Biochemist: Which surface does this nanobody cover on its target, the LasR-specific antiactivator QslA domain-containing protein from Pseudomonas?

The target sequence is MADTPTPQQYYETLTGRCWLDDVREWRRLQAEAQAAADHYLACPDDFGTPERERLEREWRTINERAGAFWQRMWGNLDRQ

The starting nanobody is QVQLVESGGGLVQAGGSLRLSCAASGLTSSIYAMAWFRRAPGKEREFVAAIRWSDDGTYYADSVKGRFTISRDHAKNTVSLQMNSLRPEDTAVYYCAASGQDGEYFLKTEEIYQYWGQGTRVTVSA

Modelled complex:
């Protein structure tokens, strides 16, 4: 029966940054990654072909950028 | 640092079953929980199920309770989602996610999950 903080309360206490602003940017990056993933999943070419490999790289690049933004939001403060 | 690879999606008739798997690789000691989310066409991504690493505690969206089971292979850093009694409304791209932050309070909250896979498409036909 903990007095459980909201994600916003927890985040802003821990980091001093605005939760709504950072979540908006994180969600924007996630939407971009989802669109790239959709493009990859819709590709009719066989695995290993140049177009499928190109689409996977596009998705991976965006996905890794979103993860890096997440790390800037949370990573160092919570893992230590 | 962590890569997630989903597998097991496909086309299945209503009432059928499907098992999704997600393999985690890389710096996996940093994972506190793994989860499945799904996105139906034209909708926002929604929570499906999660499993907490510390105690294997499981959590489900109300819409899937009793039909879906999340489980973990401790030896392989693999999480599975057994989906039974599938319905057309379960049609979605299913995403595996892994937390990079202790998510005890927030296992259903998208924003605590650092790592995401590309998704696997599940289509349930009438």
């Amino acid at each position: 029966m903990a007095d459980t903080p909201t994600p916003q309360q927890y985040y802003e206490t821990l980091t001093g940054r605005c939760w709504l602003d950072d979540v908006r940017e994180w969600r924007r990056l996630q939407a971009e990654a989802q669109a790239a993933a959709d493009h990859y999943l819709a590709c009719p070419d066989d695995f290993g072909t140049p177009e499928r490999e190109r689409l996977e790289r596009e998705w991976r690049t965006i996905n890794e950028r979103a993860g890096a933004f997440w790390q800037r939001m949370w990573g160092n403060l919570d893992r230590q | 640092q962590v890569q997630l690879v989903e597998s097991g999606g496909g086309l299945v008739q209503a009432g059928g079953s499907l098992r999704l798997s997600c393999a985690a690789s890389g710096l996996t000691s940093s994972i506190y929980a793994m989860a499945w989310f799904r996105r139906a066409p034209g909708k926002e991504r929604e929570f499906v199920a999660a499993i907490r690493w510390s105690d294997d505690g499981t959590y489900y969206a109300d819409s899937v309770k009793g039909r879906f089971t999340i489980s973990r292979d401790h030896a392989k850093n693999t999480v599975s989602l057994q989906m039974n009694s599938l319905r057309p409304e379960d049609t979605a791209v299913y995403y595996c996610a892994a937390s990079g932050q202790d998510g005890e309070y927030f296992l259903k909250t998208e924003e605590i999950y650092q790592y995401w896979g590309q998704g696997t498409r599940v289509t349930v036909s009438a």

Structural biologist: It covers a largely helical, tryptophan-rich surface and a loop near the N-terminus, using CDR3 and part of its framework. Numbering runs sequentially along each chain, with no antibody scheme. All structures and effects on binding here come from computation, not experiment.

Biochemist: What does p.Phe106Tyr do in the binder's CDR3?

Structural biologist: It is predicted to be advantageous and gives the new working design. Like phenylalanine, tyrosine lies against target Thr6, Pro7 and Tyr10, but it also reaches Thr4 and hydrogen-bonds to the Pro5 backbone. Those additions may help here, although binder Tyr105 loses touch with that proline.

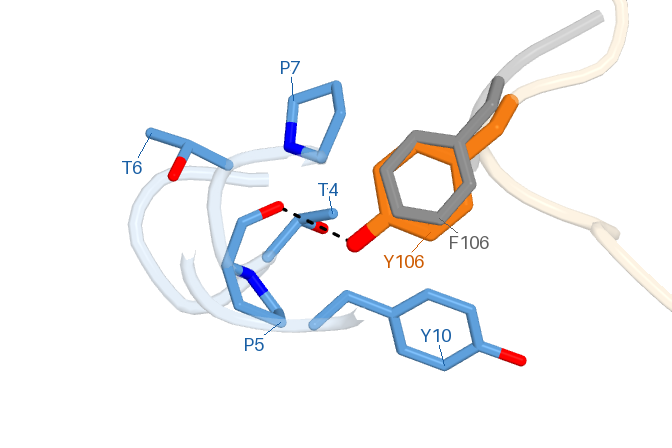
Replacement p.Phe106Tyr beside target Thr4, Pro5, Thr6, Pro7 and Tyr10, with the old side chain gray, the new one orange and target residues blue. Only one of the repeated predictions is pictured each time, with dashes for its possible hydrogen bonds; the text counts only contacts that most of the models share.

Biochemist: And p.Gly100Arg, earlier in that loop?

Structural biologist: The prediction is that it is tolerated, with no gain, so glycine stays. Gly100 only grazes target Trp70, whereas arginine hydrogen-bonds to Gln71, meets Leu77 and forms a salt bridge with Asp78. The cost of immobilizing a long side chain may cancel those contacts.

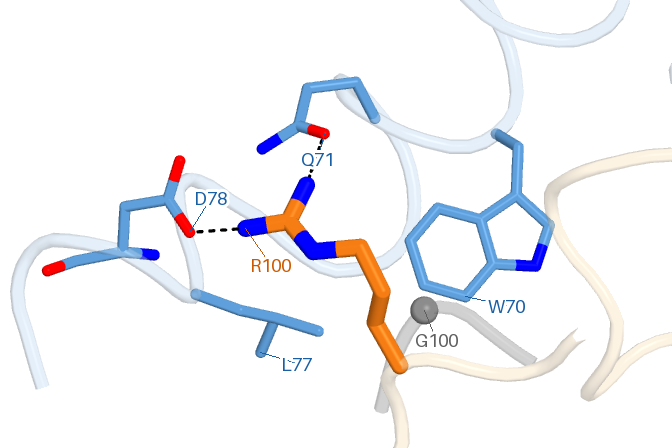
Replacement p.Gly100Arg with target Trp70, Gln71, Leu77 and Asp78.

Biochemist: How does the design with p.Tyr106Asn fare?

Structural biologist: That replacement is predicted to be severely damaging. Tyrosine rests along the target's N-terminal loop and Tyr10; with asparagine, the binder cannot be placed reliably. A small amide probably cannot stand in for the broad ring.

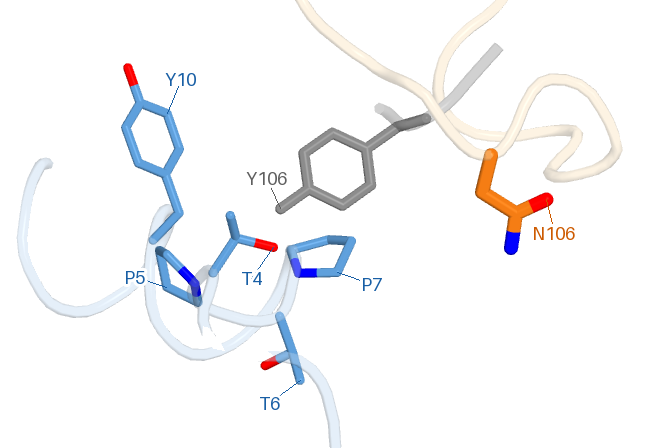
Replacement p.Tyr106Asn with target Thr4 to Pro7 and Tyr10.

Biochemist: What about p.Gln114Val, near the end of CDR3?

Structural biologist: A strongly damaging effect is predicted. Gln114 lies against target Trp70 and hydrogen-bonds to Gln71, while the valine design has no dependable modelled arrangement. Valine's shorter reach and lack of a polar group could both matter.

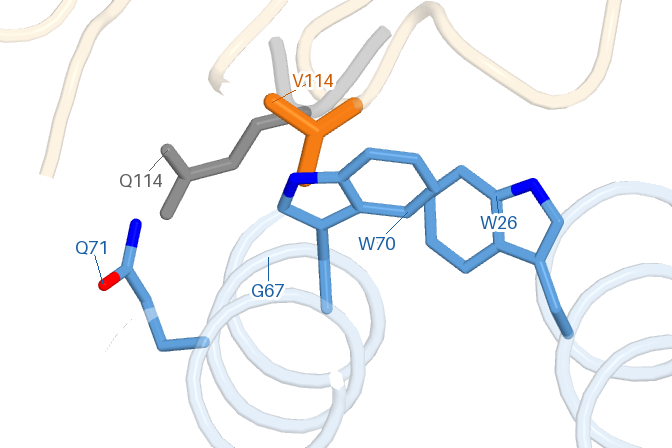
Replacement p.Gln114Val with target Trp26, Gly67, Trp70 and Gln71.

Biochemist: And another CDR3 glutamine, with p.Gln101Leu?

Structural biologist: This is predicted to be advantageous, and Leu101 joins the working design. Both side chains contact target Trp70 and Trp74. With the partners unchanged, the likely explanation is that a hydrocarbon suits those rings better than an amide, which is costly to remove from water.

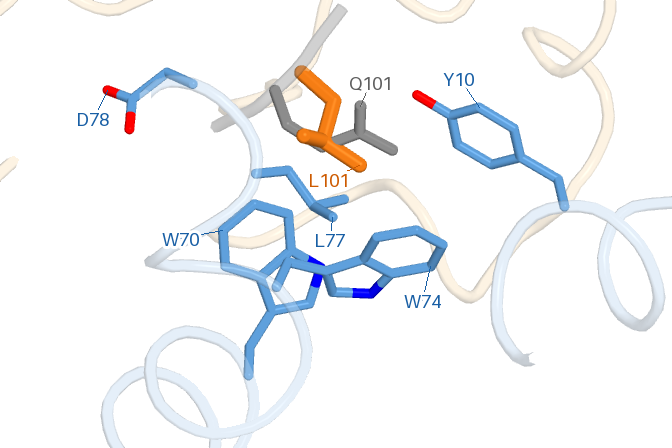
Replacement p.Gln101Leu with target Tyr10, Trp70, Trp74, Leu77 and Asp78.

Biochemist: What happens next door with p.Gly100Leu?

Structural biologist: Leucine there is predicted to be damaging. Glycine's light touch on target Trp70 gives way to no lasting contact. Since arginine is tolerated, size alone seems an unlikely cause; a hydrophobic group left without a partner may be the problem.

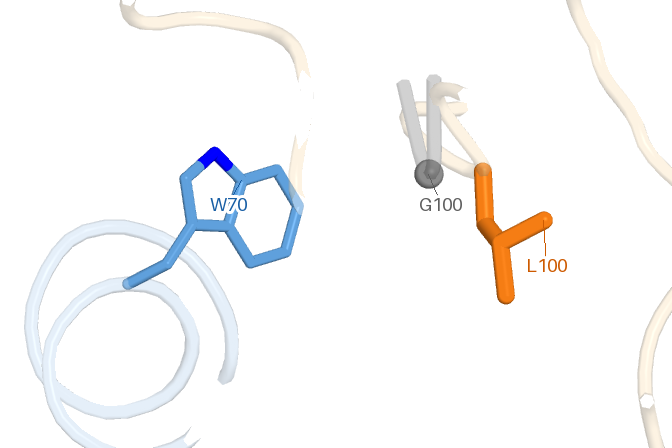
Replacement p.Gly100Leu with target Trp70.

Biochemist: How about p.Glu110Thr, further along CDR3?

Structural biologist: It is predicted to be highly damaging. In the working design, Glu110 leans on target Trp26 and pairs with Arg27. Threonine loses the salt bridge and only brushes Trp26. Binder Tyr106 also parts from target Thr4, and binder Thr109 from target Pro7, suggesting that the disturbance spreads along the loop.

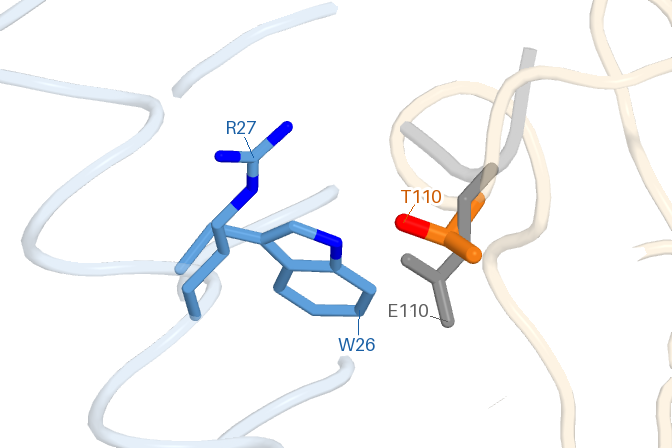
Replacement p.Glu110Thr with target Trp26 and Arg27.

Biochemist: What does the neighboring p.Glu111Asp do?

Structural biologist: Although it keeps the charge, it is predicted to be severely damaging. Glu111 contacts target Trp19, Val23 and Trp26, forms a salt bridge with Arg27, and makes backbone hydrogen bonds to Trp70 and Trp74. Aspartate yields no trustworthy complex. Perhaps its shorter chain holds the charge too near the hydrophobic residues.

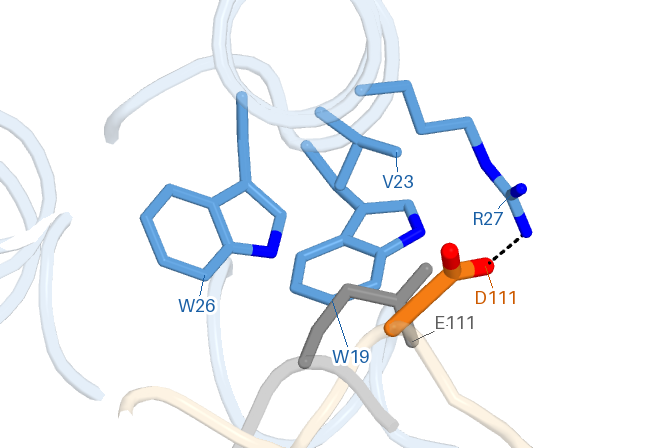
Replacement p.Glu111Asp with target Trp19, Val23, Trp26 and Arg27.

Biochemist: What if p.Tyr106Phe restores the starting residue, now alongside Leu101?

Structural biologist: It is predicted to be tolerated, and the working design keeps tyrosine. Phenylalanine still meets target Pro5, Thr6, Pro7 and Tyr10, but lacks the Thr4 contact and the hydrogen bond. The hydroxyl's earlier benefit thus seems to depend on context.

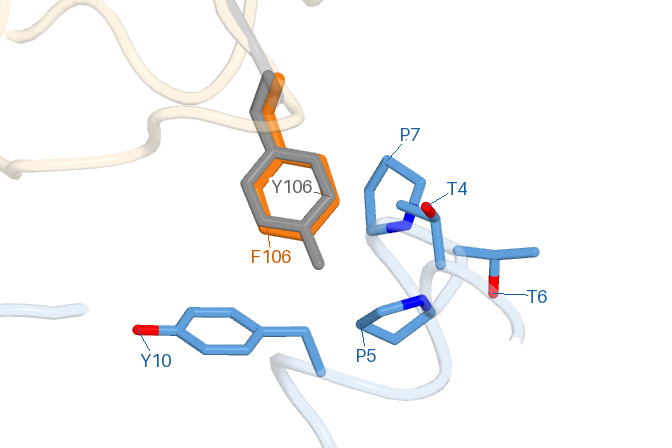
Replacement p.Tyr106Phe with target Thr4 to Pro7 and Tyr10.

Biochemist: What comes of combining p.Gly103Leu and p.Glu111Val in CDR3?

Structural biologist: Together they are predicted to be advantageous, and both enter the working design. Leu103 reaches target Tyr10, where glycine has no persistent contact. Val111 retains target Trp19, Trp26 and the backbone bond to Trp70, giving up Val23, the Arg27 salt bridge and the bond to Trp74. Nonpolar side chains plausibly suit these aromatic patches, but neither replacement can be credited alone.

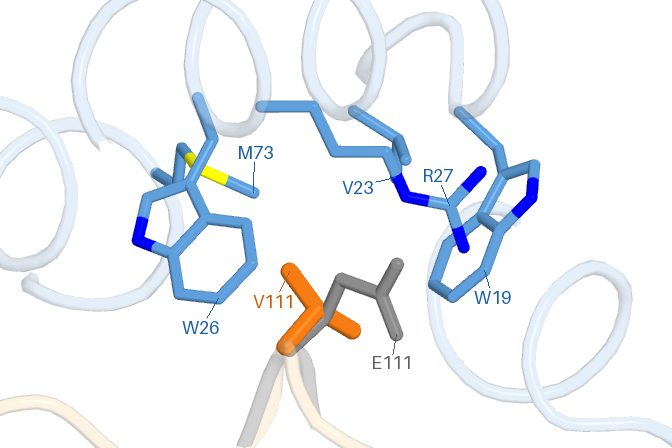
Replacement p.Glu111Val with target Trp19, Val23, Trp26, Arg27 and Met73.

Biochemist: And p.Tyr106Phe on this background?

Structural biologist: Again it is predicted to be tolerated, and tyrosine stays. The contact with target Thr4 and the bond to the Pro5 backbone disappear while the ring's other contacts remain, which suggests that the ring does most of the work.

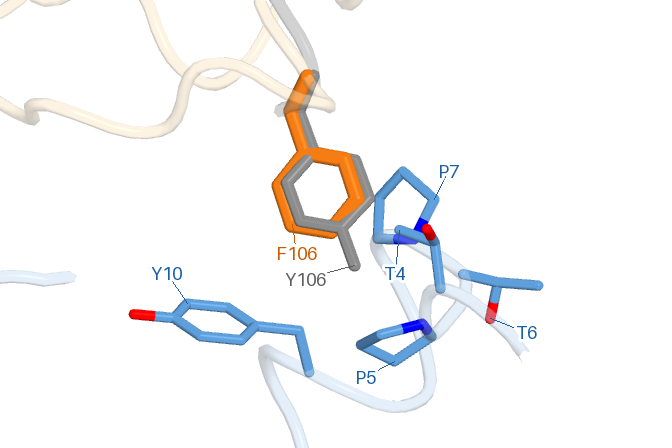
Replacement p.Tyr106Phe beside target Thr4, Pro5, Thr6, Pro7 and Tyr10.

Biochemist: What about a design pairing p.Gly100Ser with p.Tyr106Phe?

Structural biologist: The pair is predicted to be tolerated, leaving the working design unchanged. Serine, like glycine, just skims target Trp70. Phe106 keeps target Thr6, Pro7 and Tyr10 but loses Thr4 and Pro5, while binder Ile112 gains contact with target Trp74. These shifts may balance, or simply matter little.

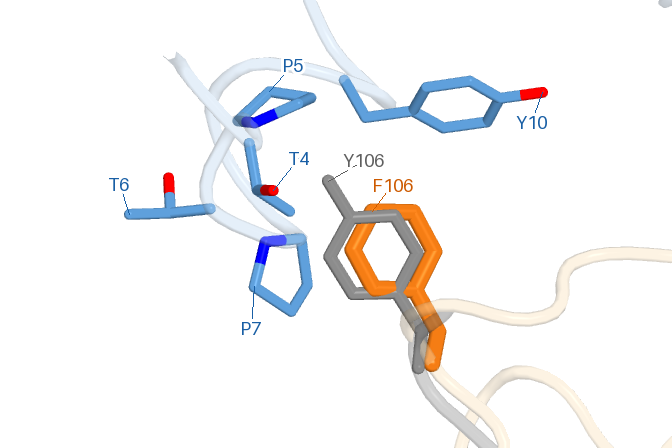
Replacement p.Tyr106Phe near target Thr4 to Pro7 and Tyr10.

Biochemist: Over in CDR1, what does p.Tyr32Phe do?

Structural biologist: Removing that hydroxyl is predicted to be damaging. Neither residue touches the target consistently, though binder Tyr106 loses its contact with target Thr6. The effect may be indirect; the contacts do not really explain it.

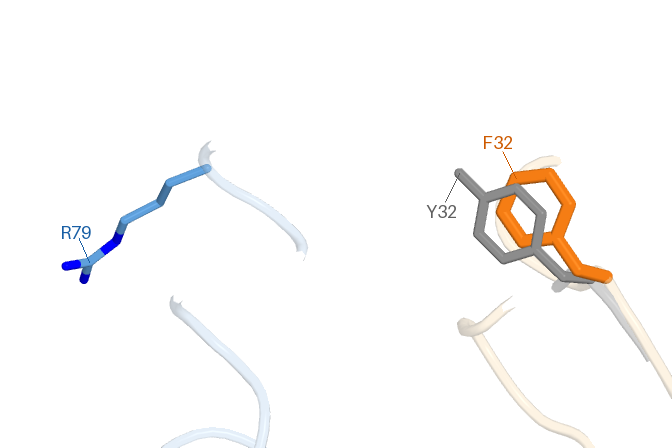
Replacement p.Tyr32Phe with target Arg79.

Biochemist: How do p.Val111Glu and p.Gln114Asp fare together?

Structural biologist: They are predicted to be very damaging. Val111 normally sits against target Trp19 and Trp26, and binder Gln114 engages target Trp70 and Gln71, but this design has no reliable placement. Glu111 is accommodated in earlier designs, so suspicion falls on Asp114, although the pair does not isolate it.

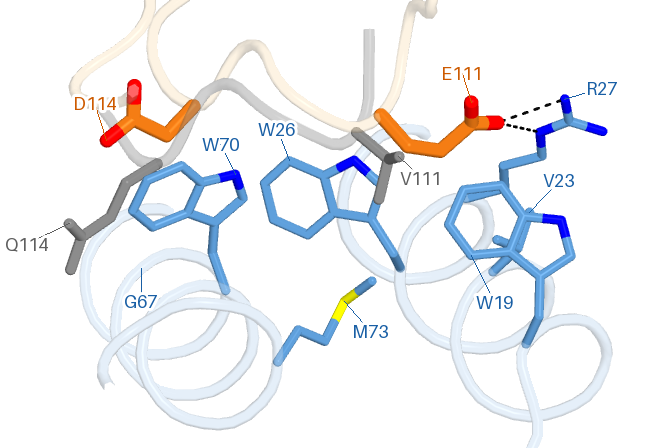
Replacements p.Val111Glu and p.Gln114Asp with target Trp19, Val23, Trp26, Arg27, Gly67, Trp70 and Met73.

Biochemist: And p.Tyr32Arg with p.Leu101Trp?

Structural biologist: This combination is predicted to be strongly damaging. Trp101 keeps leucine's partners, target Trp70 and Trp74, and adds Leu77 and Asp78, while binder Val111 gains target Val23. Arg32, like tyrosine, finds no stable partner on the target. The added contacts do not explain the decline, and either replacement could be responsible.

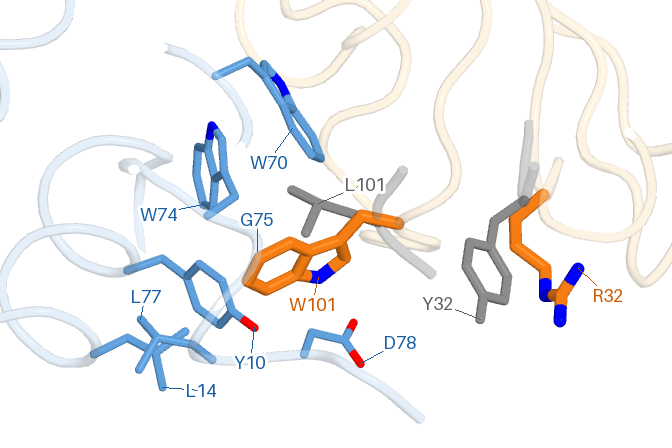
Replacements p.Leu101Trp and p.Tyr32Arg with target Tyr10, Leu14, Trp70, Trp74, Gly75, Leu77 and Asp78.

Biochemist: What does p.Tyr105Phe do in CDR3?

Structural biologist: It is predicted to be tolerated, making no real difference, so Tyr105 remains. Either ring rests against target Thr4, and the hydroxyl appears dispensable.

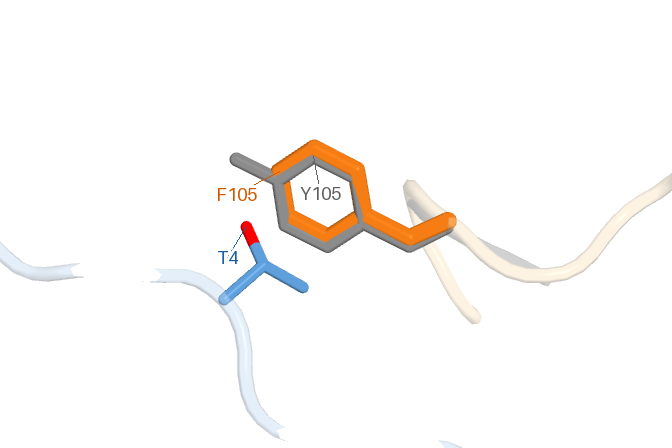
Replacement p.Tyr105Phe with target Thr4.

Biochemist: Which design comes out best overall?

Structural biologist: The one carrying p.Gln101Leu, p.Gly103Leu, p.Phe106Tyr and p.Glu111Val. It is predicted to bind far better than the start, and its interface is modelled with confidence.

Its sequence is QVQLVESGGGLVQAGGSLRLSCAASGLTSSIYAMAWFRRAPGKEREFVAAIRWSDDGTYYADSVKGRFTISRDHAKNTVSLQMNSLRPEDTAVYYCAASGLDLEYYLKTEVIYQYWGQGTRVTVSA

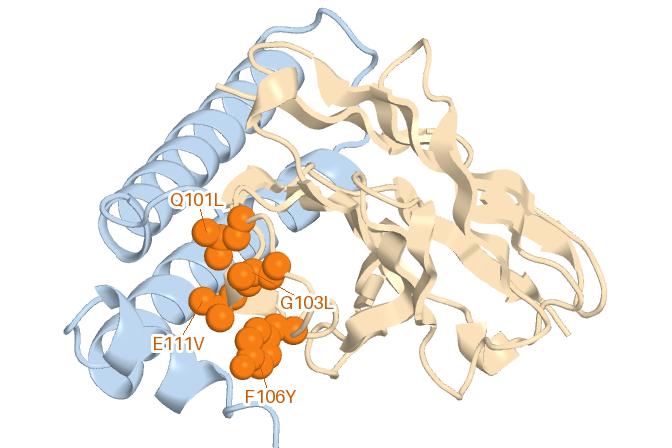
The whole final complex, with the target pale blue, the binder pale orange and side chains that differ from the start as orange spheres.

Biochemist: So what does this target want from a binder?

Structural biologist: The predictions favor moderately sized nonpolar side chains against its aromatic residues. Binder Leu101 covers target Trp70 and Trp74. Binder Leu103 and Val111, supported only as a pair, cover target Tyr10 and the Trp19 and Trp26 patch, respectively. Binder position 106 calls for an aromatic ring along the target's N-terminal loop, with tyrosine and phenylalanine about equal in the later designs.

They also favor keeping longer polar side chains at binder Glu110, beside target Trp26 and Arg27, and binder Gln114, beside target Trp70 and Gln71. The framework contributes contacts that no replacement tests: its Arg39 and Arg45 engage the patch of target Gln30, Gln34 and Asp38, its Trp116 meets target Trp26, and its Gln118 meets target Tyr40 and Trp59.

In the binder, the predictions argue against asparagine at 106, threonine at 110, aspartate at 111, valine at 114 and leucine at 100, and for leaving Tyr32 alone. They appear to reward a side chain whose length and chemistry fit its patch more than one that merely adds contacts.